Side-chain changes in a minibinder against a DUF4351 protein

The surface this binder covers is mostly helical: a run of methionines, then leucines and other nonpolar side chains bordered by charged ones. It belongs to a DUF4351 domain-containing protein from an unclassified Candidatus Kentron, and the binder is a helical miniprotein of 85 residues. Every structure and outcome here is a computed view of the interface, not a laboratory measurement.

Target: MAYITGIERLGLERGMQQGMQQGMQQGMQQGEVAVLHRLLQTKFGEKFTDTYRQRIDKANIDTLLDWSEQVLSAQSIDEIFR

Starting binder: MKEEKKLSKEEQKEERKEAKEALKELKEEGFADDTVDRLVDILFAIEEEGDPDLKSISLRLMKAFLKQAKKNLKEARLLKKLEKQ

Structure prediction before any mutation:
């Protein structure tokens, strides 16, 4: 592999670090989105409609965790999303 | 693909232990925070108390999530080593 200059390496390292931080936060959020989708689909089936999915896709991770915590006890999907 | 069939009791214990250790490693290496802990606790509770379908998916989701988190941490550590000058 061709070696890059020291200044180019520093710029690449900072860009990769920034991208990794965003990727880890996005990966955490998107991973939790996938988790919650599967939990809700498994428990509530057809009652897990696109409206709920769209809200989940936009939610921050704290909200997603709040909803995930309620999956065990909820008697209906509306209880989770009020 | 090997999608599995039901794990034995011994295999289930080992899988749970491996998941807990993976979480511990993430925390010790600076990735894990209260968010990761909370998600893992939620998934373990579902694995213990959920319906059979929820139990099955909870363990798979936990393993997939932790596997991705370890990959992300490995990449972040590589960046950190490149920054040490």
């Amino acid at each position: 592999m061709a070696y890059i200059t020291g200044i180019e390496r520093l710029g690449l390292e900072r860009g990769m670090q920034q991208g990794m931080q965003q990727g880890m936060q996005q990966g955490m959020q998107q991973g939790e989105v996938a988790v919650l989708h599967r939990l809700l689909q498994t428990k509530f089936g057809e009652k897990f409609t696109d409206t709920y999915r769209q809200r989940i896709d936009k939610a921050n991770i704290d909200t997603l965790l709040d909803w995930s915590e309620q999956v065990l006890s909820a008697q209906s999907i509306d209880e989770i999303f009020r | 693909m090997k999608e599995e069939k039901k794990l034995s009791k011994e295999e289930q214990k080992e899988e749970r232990k491996e998941a807990k250790e993976a979480l511990k490693e993430l925390k010790e290496e600076g990735f894990a925070d209260d968010t990761v802990d909370r998600l893992v606790d939620i998934l373990f509770a579902i694995e213990e108390e959920g319906d059979p379908d929820l139990k099955s998916i909870s363990l798979r989701l936990m393993k997939a999530f932790l596997k991705q988190a370890k990959k992300n941490l490995k990449e972040a550590r590589l960046l950190k080593k490149l920054e040490k000058q």

At the start, the binder's second helix lies on target L65, S68 and E69. Its third helix runs from target K43 and T42, past V35, to the methionines. Each mutant is made from the best design so far, the parent, and compared with it.

Modelling E83→L suggests essentially unchanged binding to the target. Near the end of the third helix, the glutamate only grazes target E13, while the leucine rests on target L12. The pose shifts, however, and binder T35 and E75 leave target L65 and M20, so gains and losses may cancel. The change is not kept.

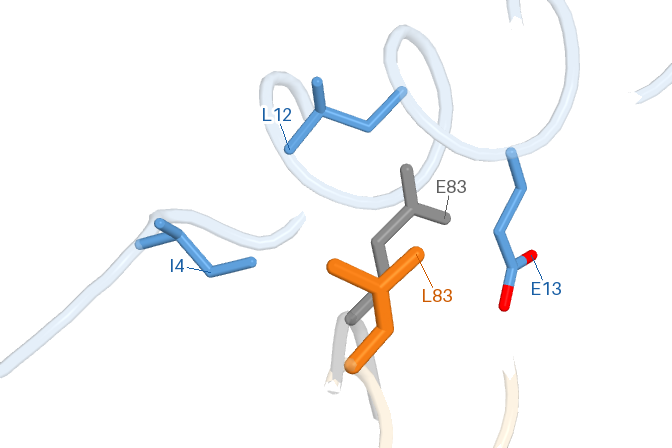
E83→L near target I4, L12 and E13, with the old side chain gray, the new one orange and target residues blue. Only one of the repeated predictions is pictured each time, with dashes for its possible hydrogen bonds; the description keeps to bonds found in a majority of the models.

The pair R38→K and I57→L is predicted to be unfavorable. In the parent, binder R38 lies on target L65 and forms salt bridges with D66 and E69, while binder I57 sits against target R38 and T42. The mutant cannot be placed reliably on the target, and the effects of the two changes cannot be separated.

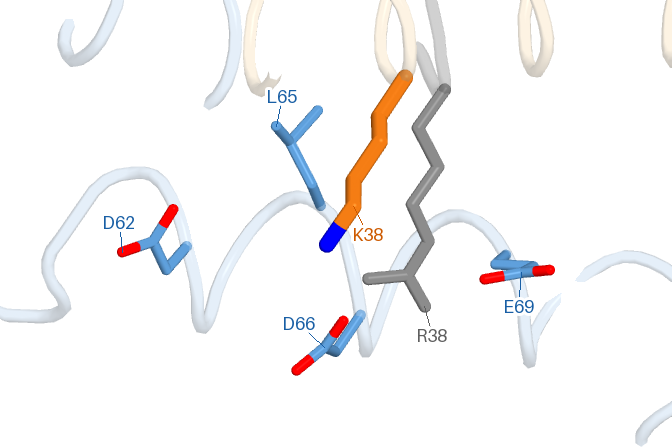
R38→K beside target D62, L65, D66 and E69.

For A76→V with E83→L, computed binding is level with the parent's. The valine reaches target M20 from a third-helix position that had no steady contact. The leucine now lies against target E13 and makes a backbone hydrogen bond to target R9, and binder F31 picks up target Q17. The added contacts bring no evident benefit, so the parent stays.

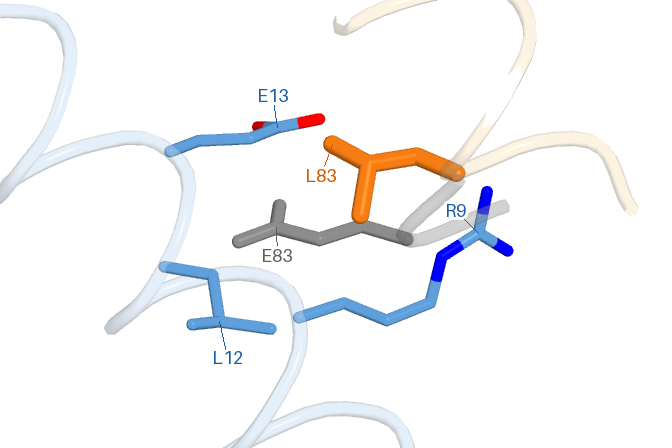
E83→L with target R9, L12 and E13.

In terms of predicted binding, L54→W makes the binder inferior to the parent. This leucine, early in the third helix, nestles against target L39, T42 and K43. With tryptophan no dependable pose emerges, possibly because the large ring is hard to accommodate there.

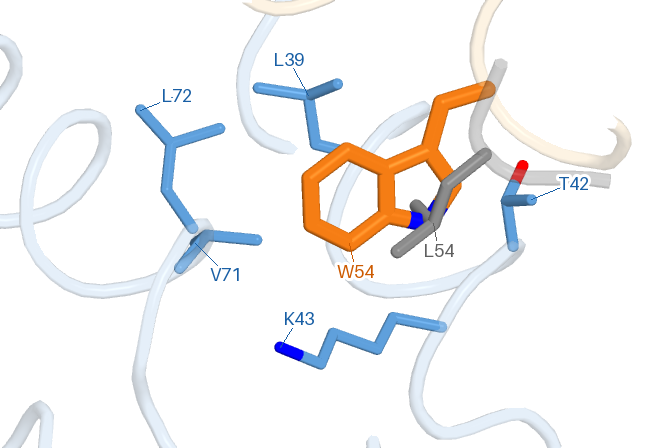
L54→W among target L39, T42, K43, V71 and L72.

Modelling E75→N with A76→L suggests poorer binding. Binder E75 leans on target M20 in the parent, and its neighbor A76 has no lasting partner. Shortening one side chain while enlarging the other leaves the binder's placement uncertain, so there are no new contacts to explain the loss.

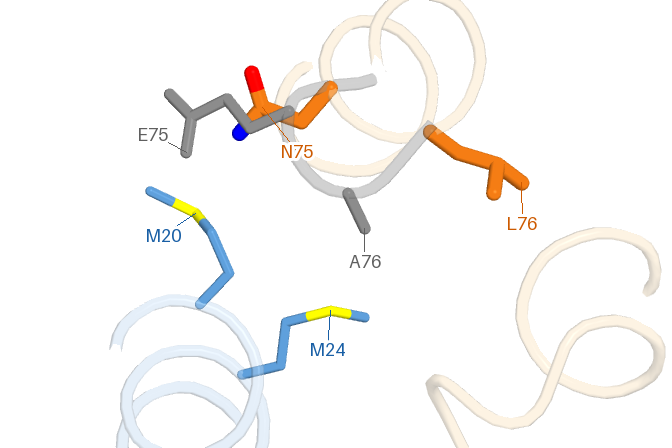
E75→N and A76→L near target M20 and M24.

Together, F31→Y and L39→I are computed to be unfavorable. Binder F31, in the loop before the second helix, touches target M24 and M28, and binder L39 meets target L65. The mutant has no well-defined pose. Either a hydroxyl among methionines or a β-branched side chain in the helix could be responsible.

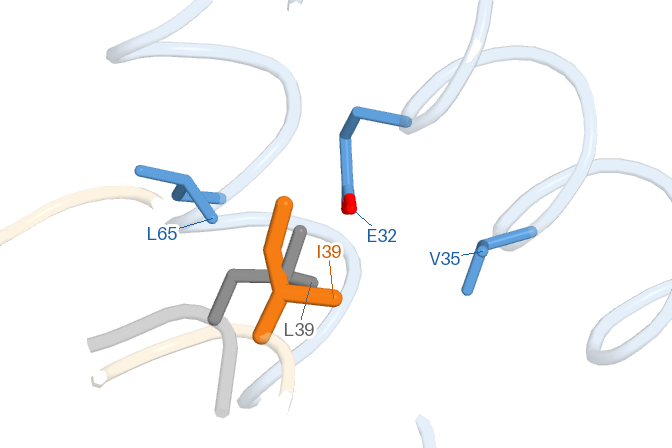
L39→I with target E32, V35 and L65.

With D41→R, predicted binding improves on the parent's. Neither side chain holds a steady target contact from this second-helix position, and binder T35 and E75 let go of target L65 and M20, so the contacts do not explain the gain. A positive charge may simply suit a helix that faces acidic target D66 and E69. This mutant becomes the parent.

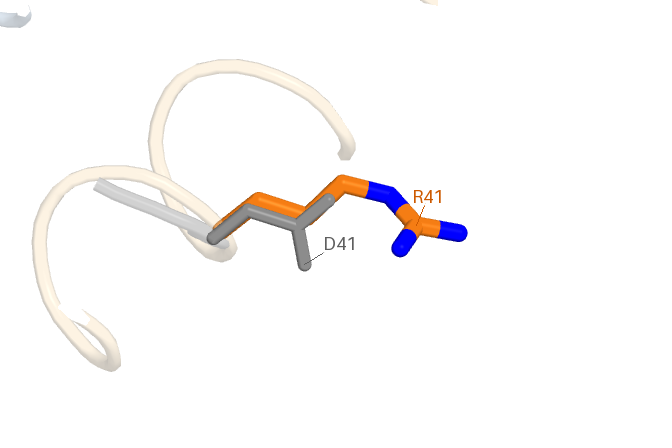
D41→R, with no target residue close enough to be drawn.

As a binder, the L39→D mutant is expected to be far inferior to this parent. The leucine lies against target L65, whereas the aspartate version finds no reliable placement. Burying a carboxylate against a hydrocarbon surface costs it its water, which probably accounts for much of the damage.

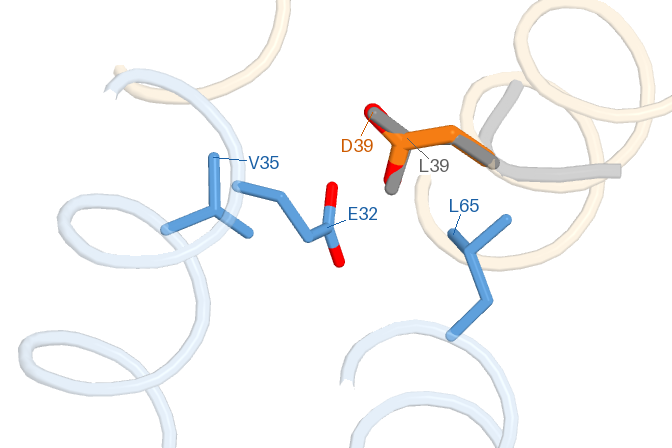
L39→D with target E32, V35 and L65.

Modelling E4→Y with I42→V suggests much poorer binding. Binder E4, in the N-terminal loop, only brushes target R38, but binder I42 is seated among target L65, S68 and E69. No trustworthy pose results. Removing a carbon from that well-seated isoleucine is the likelier cause, though the tyrosine cannot be excluded.

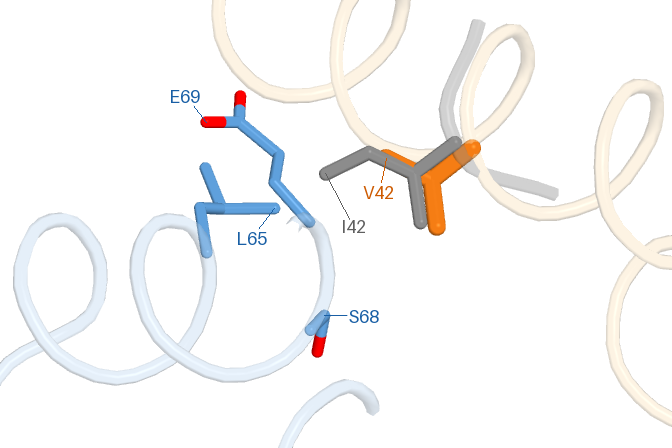
I42→V against target L65, S68 and E69.

The combination of K27→R and F31→L is predicted to be strongly favorable. Position 27, in the first helix, has no steady contact before or after. At position 31, the parent's phenylalanine rests on target M24, and the leucine rests on M28 instead. The pose shifts: binder R38 trades its salt bridge to target E69 for one to D62 and lies along D62 and D66, while binder T35 and V36 leave target I61 and M28. A smaller, aliphatic loop residue may let the second helix settle better, but neither change is tested alone. Both are carried forward.

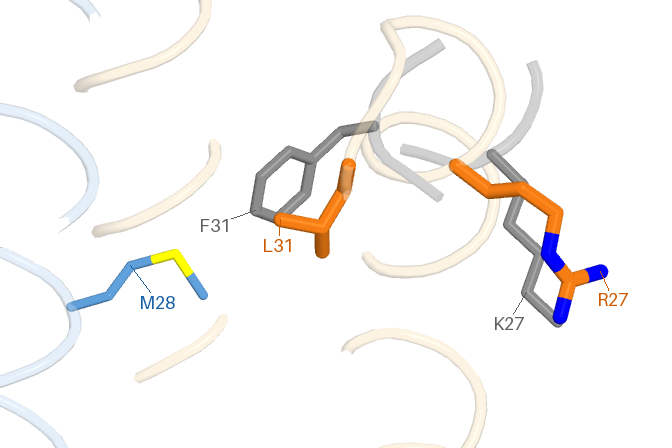
F31→L and K27→R, with target M28.

For E4→P with K80→R, computed binding is about the same as the parent's. These positions, at opposite ends of the chain, make no persistent target contact in either form. Binder L61 gains target L39 and binder L54 loses target T42, apparently an even exchange. Neither change is kept.

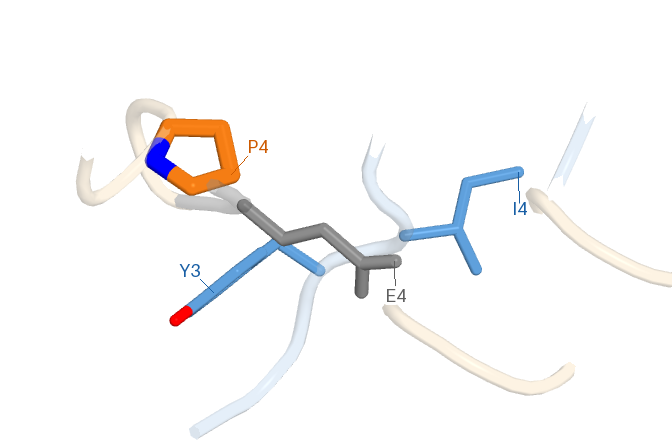
E4→P near target Y3 and I4.

In predicted binding, L54→H leaves the binder far inferior to the parent. The leucine now sits between target T42, K43 and L72, and with histidine the complex is no longer well defined. A flat, polar ring is presumably a poor match for the nonpolar parts of those side chains.

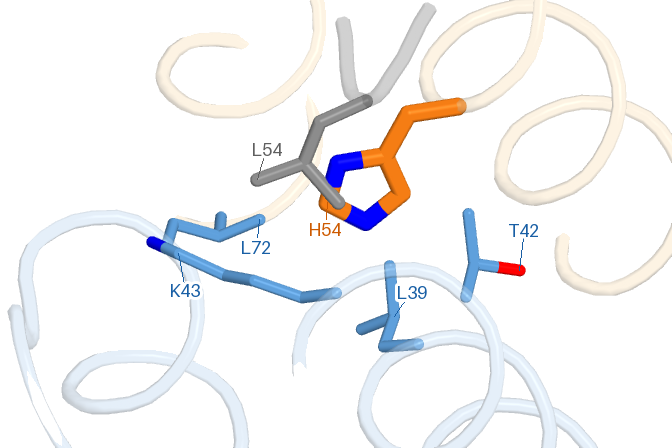
L54→H among target L39, T42, K43 and L72.

Modelling A45→I with L54→A points to much weaker binding. Binder residue 45 touches target L72 either way, but the alanine at 54 gives up target T42, K43 and L72 and only skims target R38 and L39. The binder shifts, and its R38 swings from target D62 back to E69. New contacts from binder L39 to target M28 and binder L79 to target M16 do not compensate. The lost leucine packing is the probable cause, although the isoleucine may contribute.

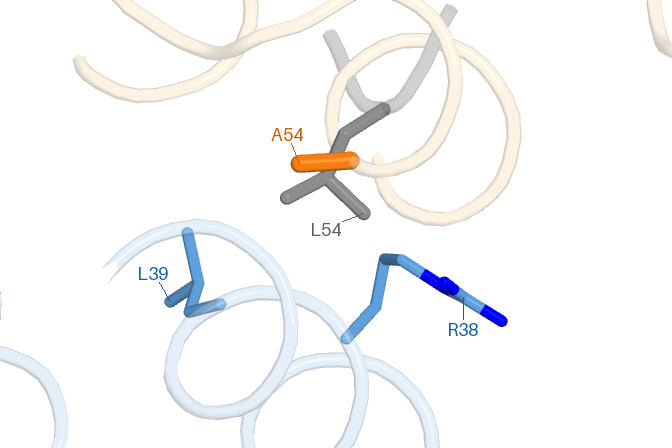
L54→A near target R38 and L39.

On its own, R38→K is predicted to be favorable. The lysine still lies on target D62 and L65 and keeps the salt bridge to D66, though not the one to D62. Elsewhere, binder K6 and Q68 gain target Y3 and Q17, and binder F65 loses target V35. Since the local contacts do not increase, the benefit may come from adjustments across the interface. The earlier loss with this change could reflect its partner, I57→L, or the different parent. The lysine is kept.

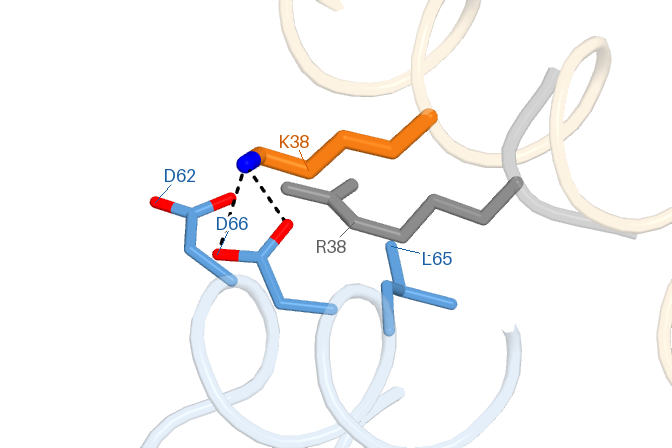
R38→K beside target D62, L65 and D66.

With L54→W on this parent, computed binding weakens. Locally the tryptophan looks attractive: it retains target T42, K43 and L72, adds target L39 and V71, and hydrogen-bonds to the backbone of L72. But the pose shifts. Binder K2 and E4 lose their backbone hydrogen bonds to target G6 and I4, and E4 loses its salt bridge to target R9. Making room for the ring seems to cost more at the binder's N-terminus than it earns nearby.

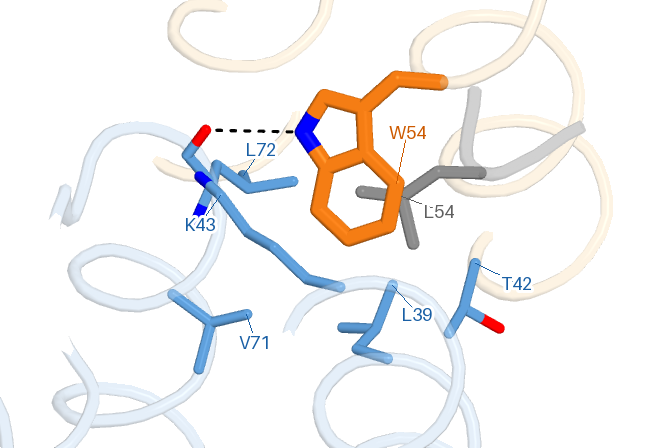
L54→W with target L39, T42, K43, V71 and L72.

In terms of binding, L54→W with L79→F is expected to make the binder inferior to the parent. The tryptophan again adds target L39 and the hydrogen bond to L72, and the phenylalanine reaches target Q17 where the leucine had no steady partner. Binder R41 also gains a salt bridge to target D66. Yet the pose shifts and the same N-terminal bonds disappear, which supports the same explanation. The parent stays.

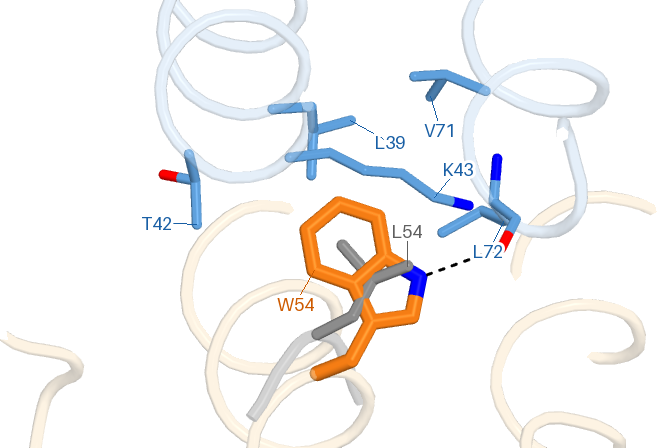
L54→W in the double mutant, with target L39, T42, K43, V71 and L72.

The best design overall carries K27→R, F31→L, R38→K and D41→R. It is predicted to bind far better than the starting binder, with a confidently modelled interface.

Final binder: MKEEKKLSKEEQKEERKEAKEALKELREEGLADDTVDKLVRILFAIEEEGDPDLKSISLRLMKAFLKQAKKNLKEARLLKKLEKQ

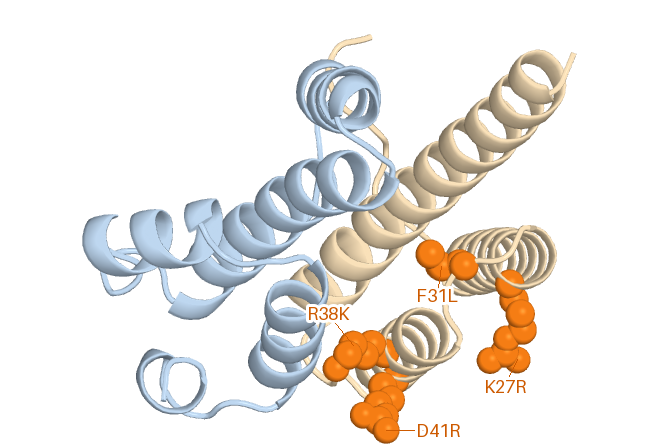
The whole final complex, with the target pale blue, the binder pale orange and the side chains that differ from the start as orange spheres.

For this target, the predictions favor a core of medium-sized aliphatic side chains: binder L39 and I42 against target L65, and binder L54 between target T42, K43 and L72. Binder I57 and L61 extend that surface over target I4 and R38, and binder L31 and F65 cover target M28, with the caveat that L31 was only tested alongside R27. Near acidic target D62, D66 and E69, they favor positive charge, as lysine at binder position 38 and arginine at 41. They also appear to favor keeping the backbone of binder K2 and E4 paired with target G6 and I4.

The predictions argue against a carboxylate at binder position 39 and against tryptophan or histidine at 54. Trimming binder I42 or L54 also looks costly, although that evidence comes from paired changes. Extra packing near the binder's C-terminus brings no predicted gain, and a larger side chain is best avoided when its new contacts come at the expense of the N-terminal pairing.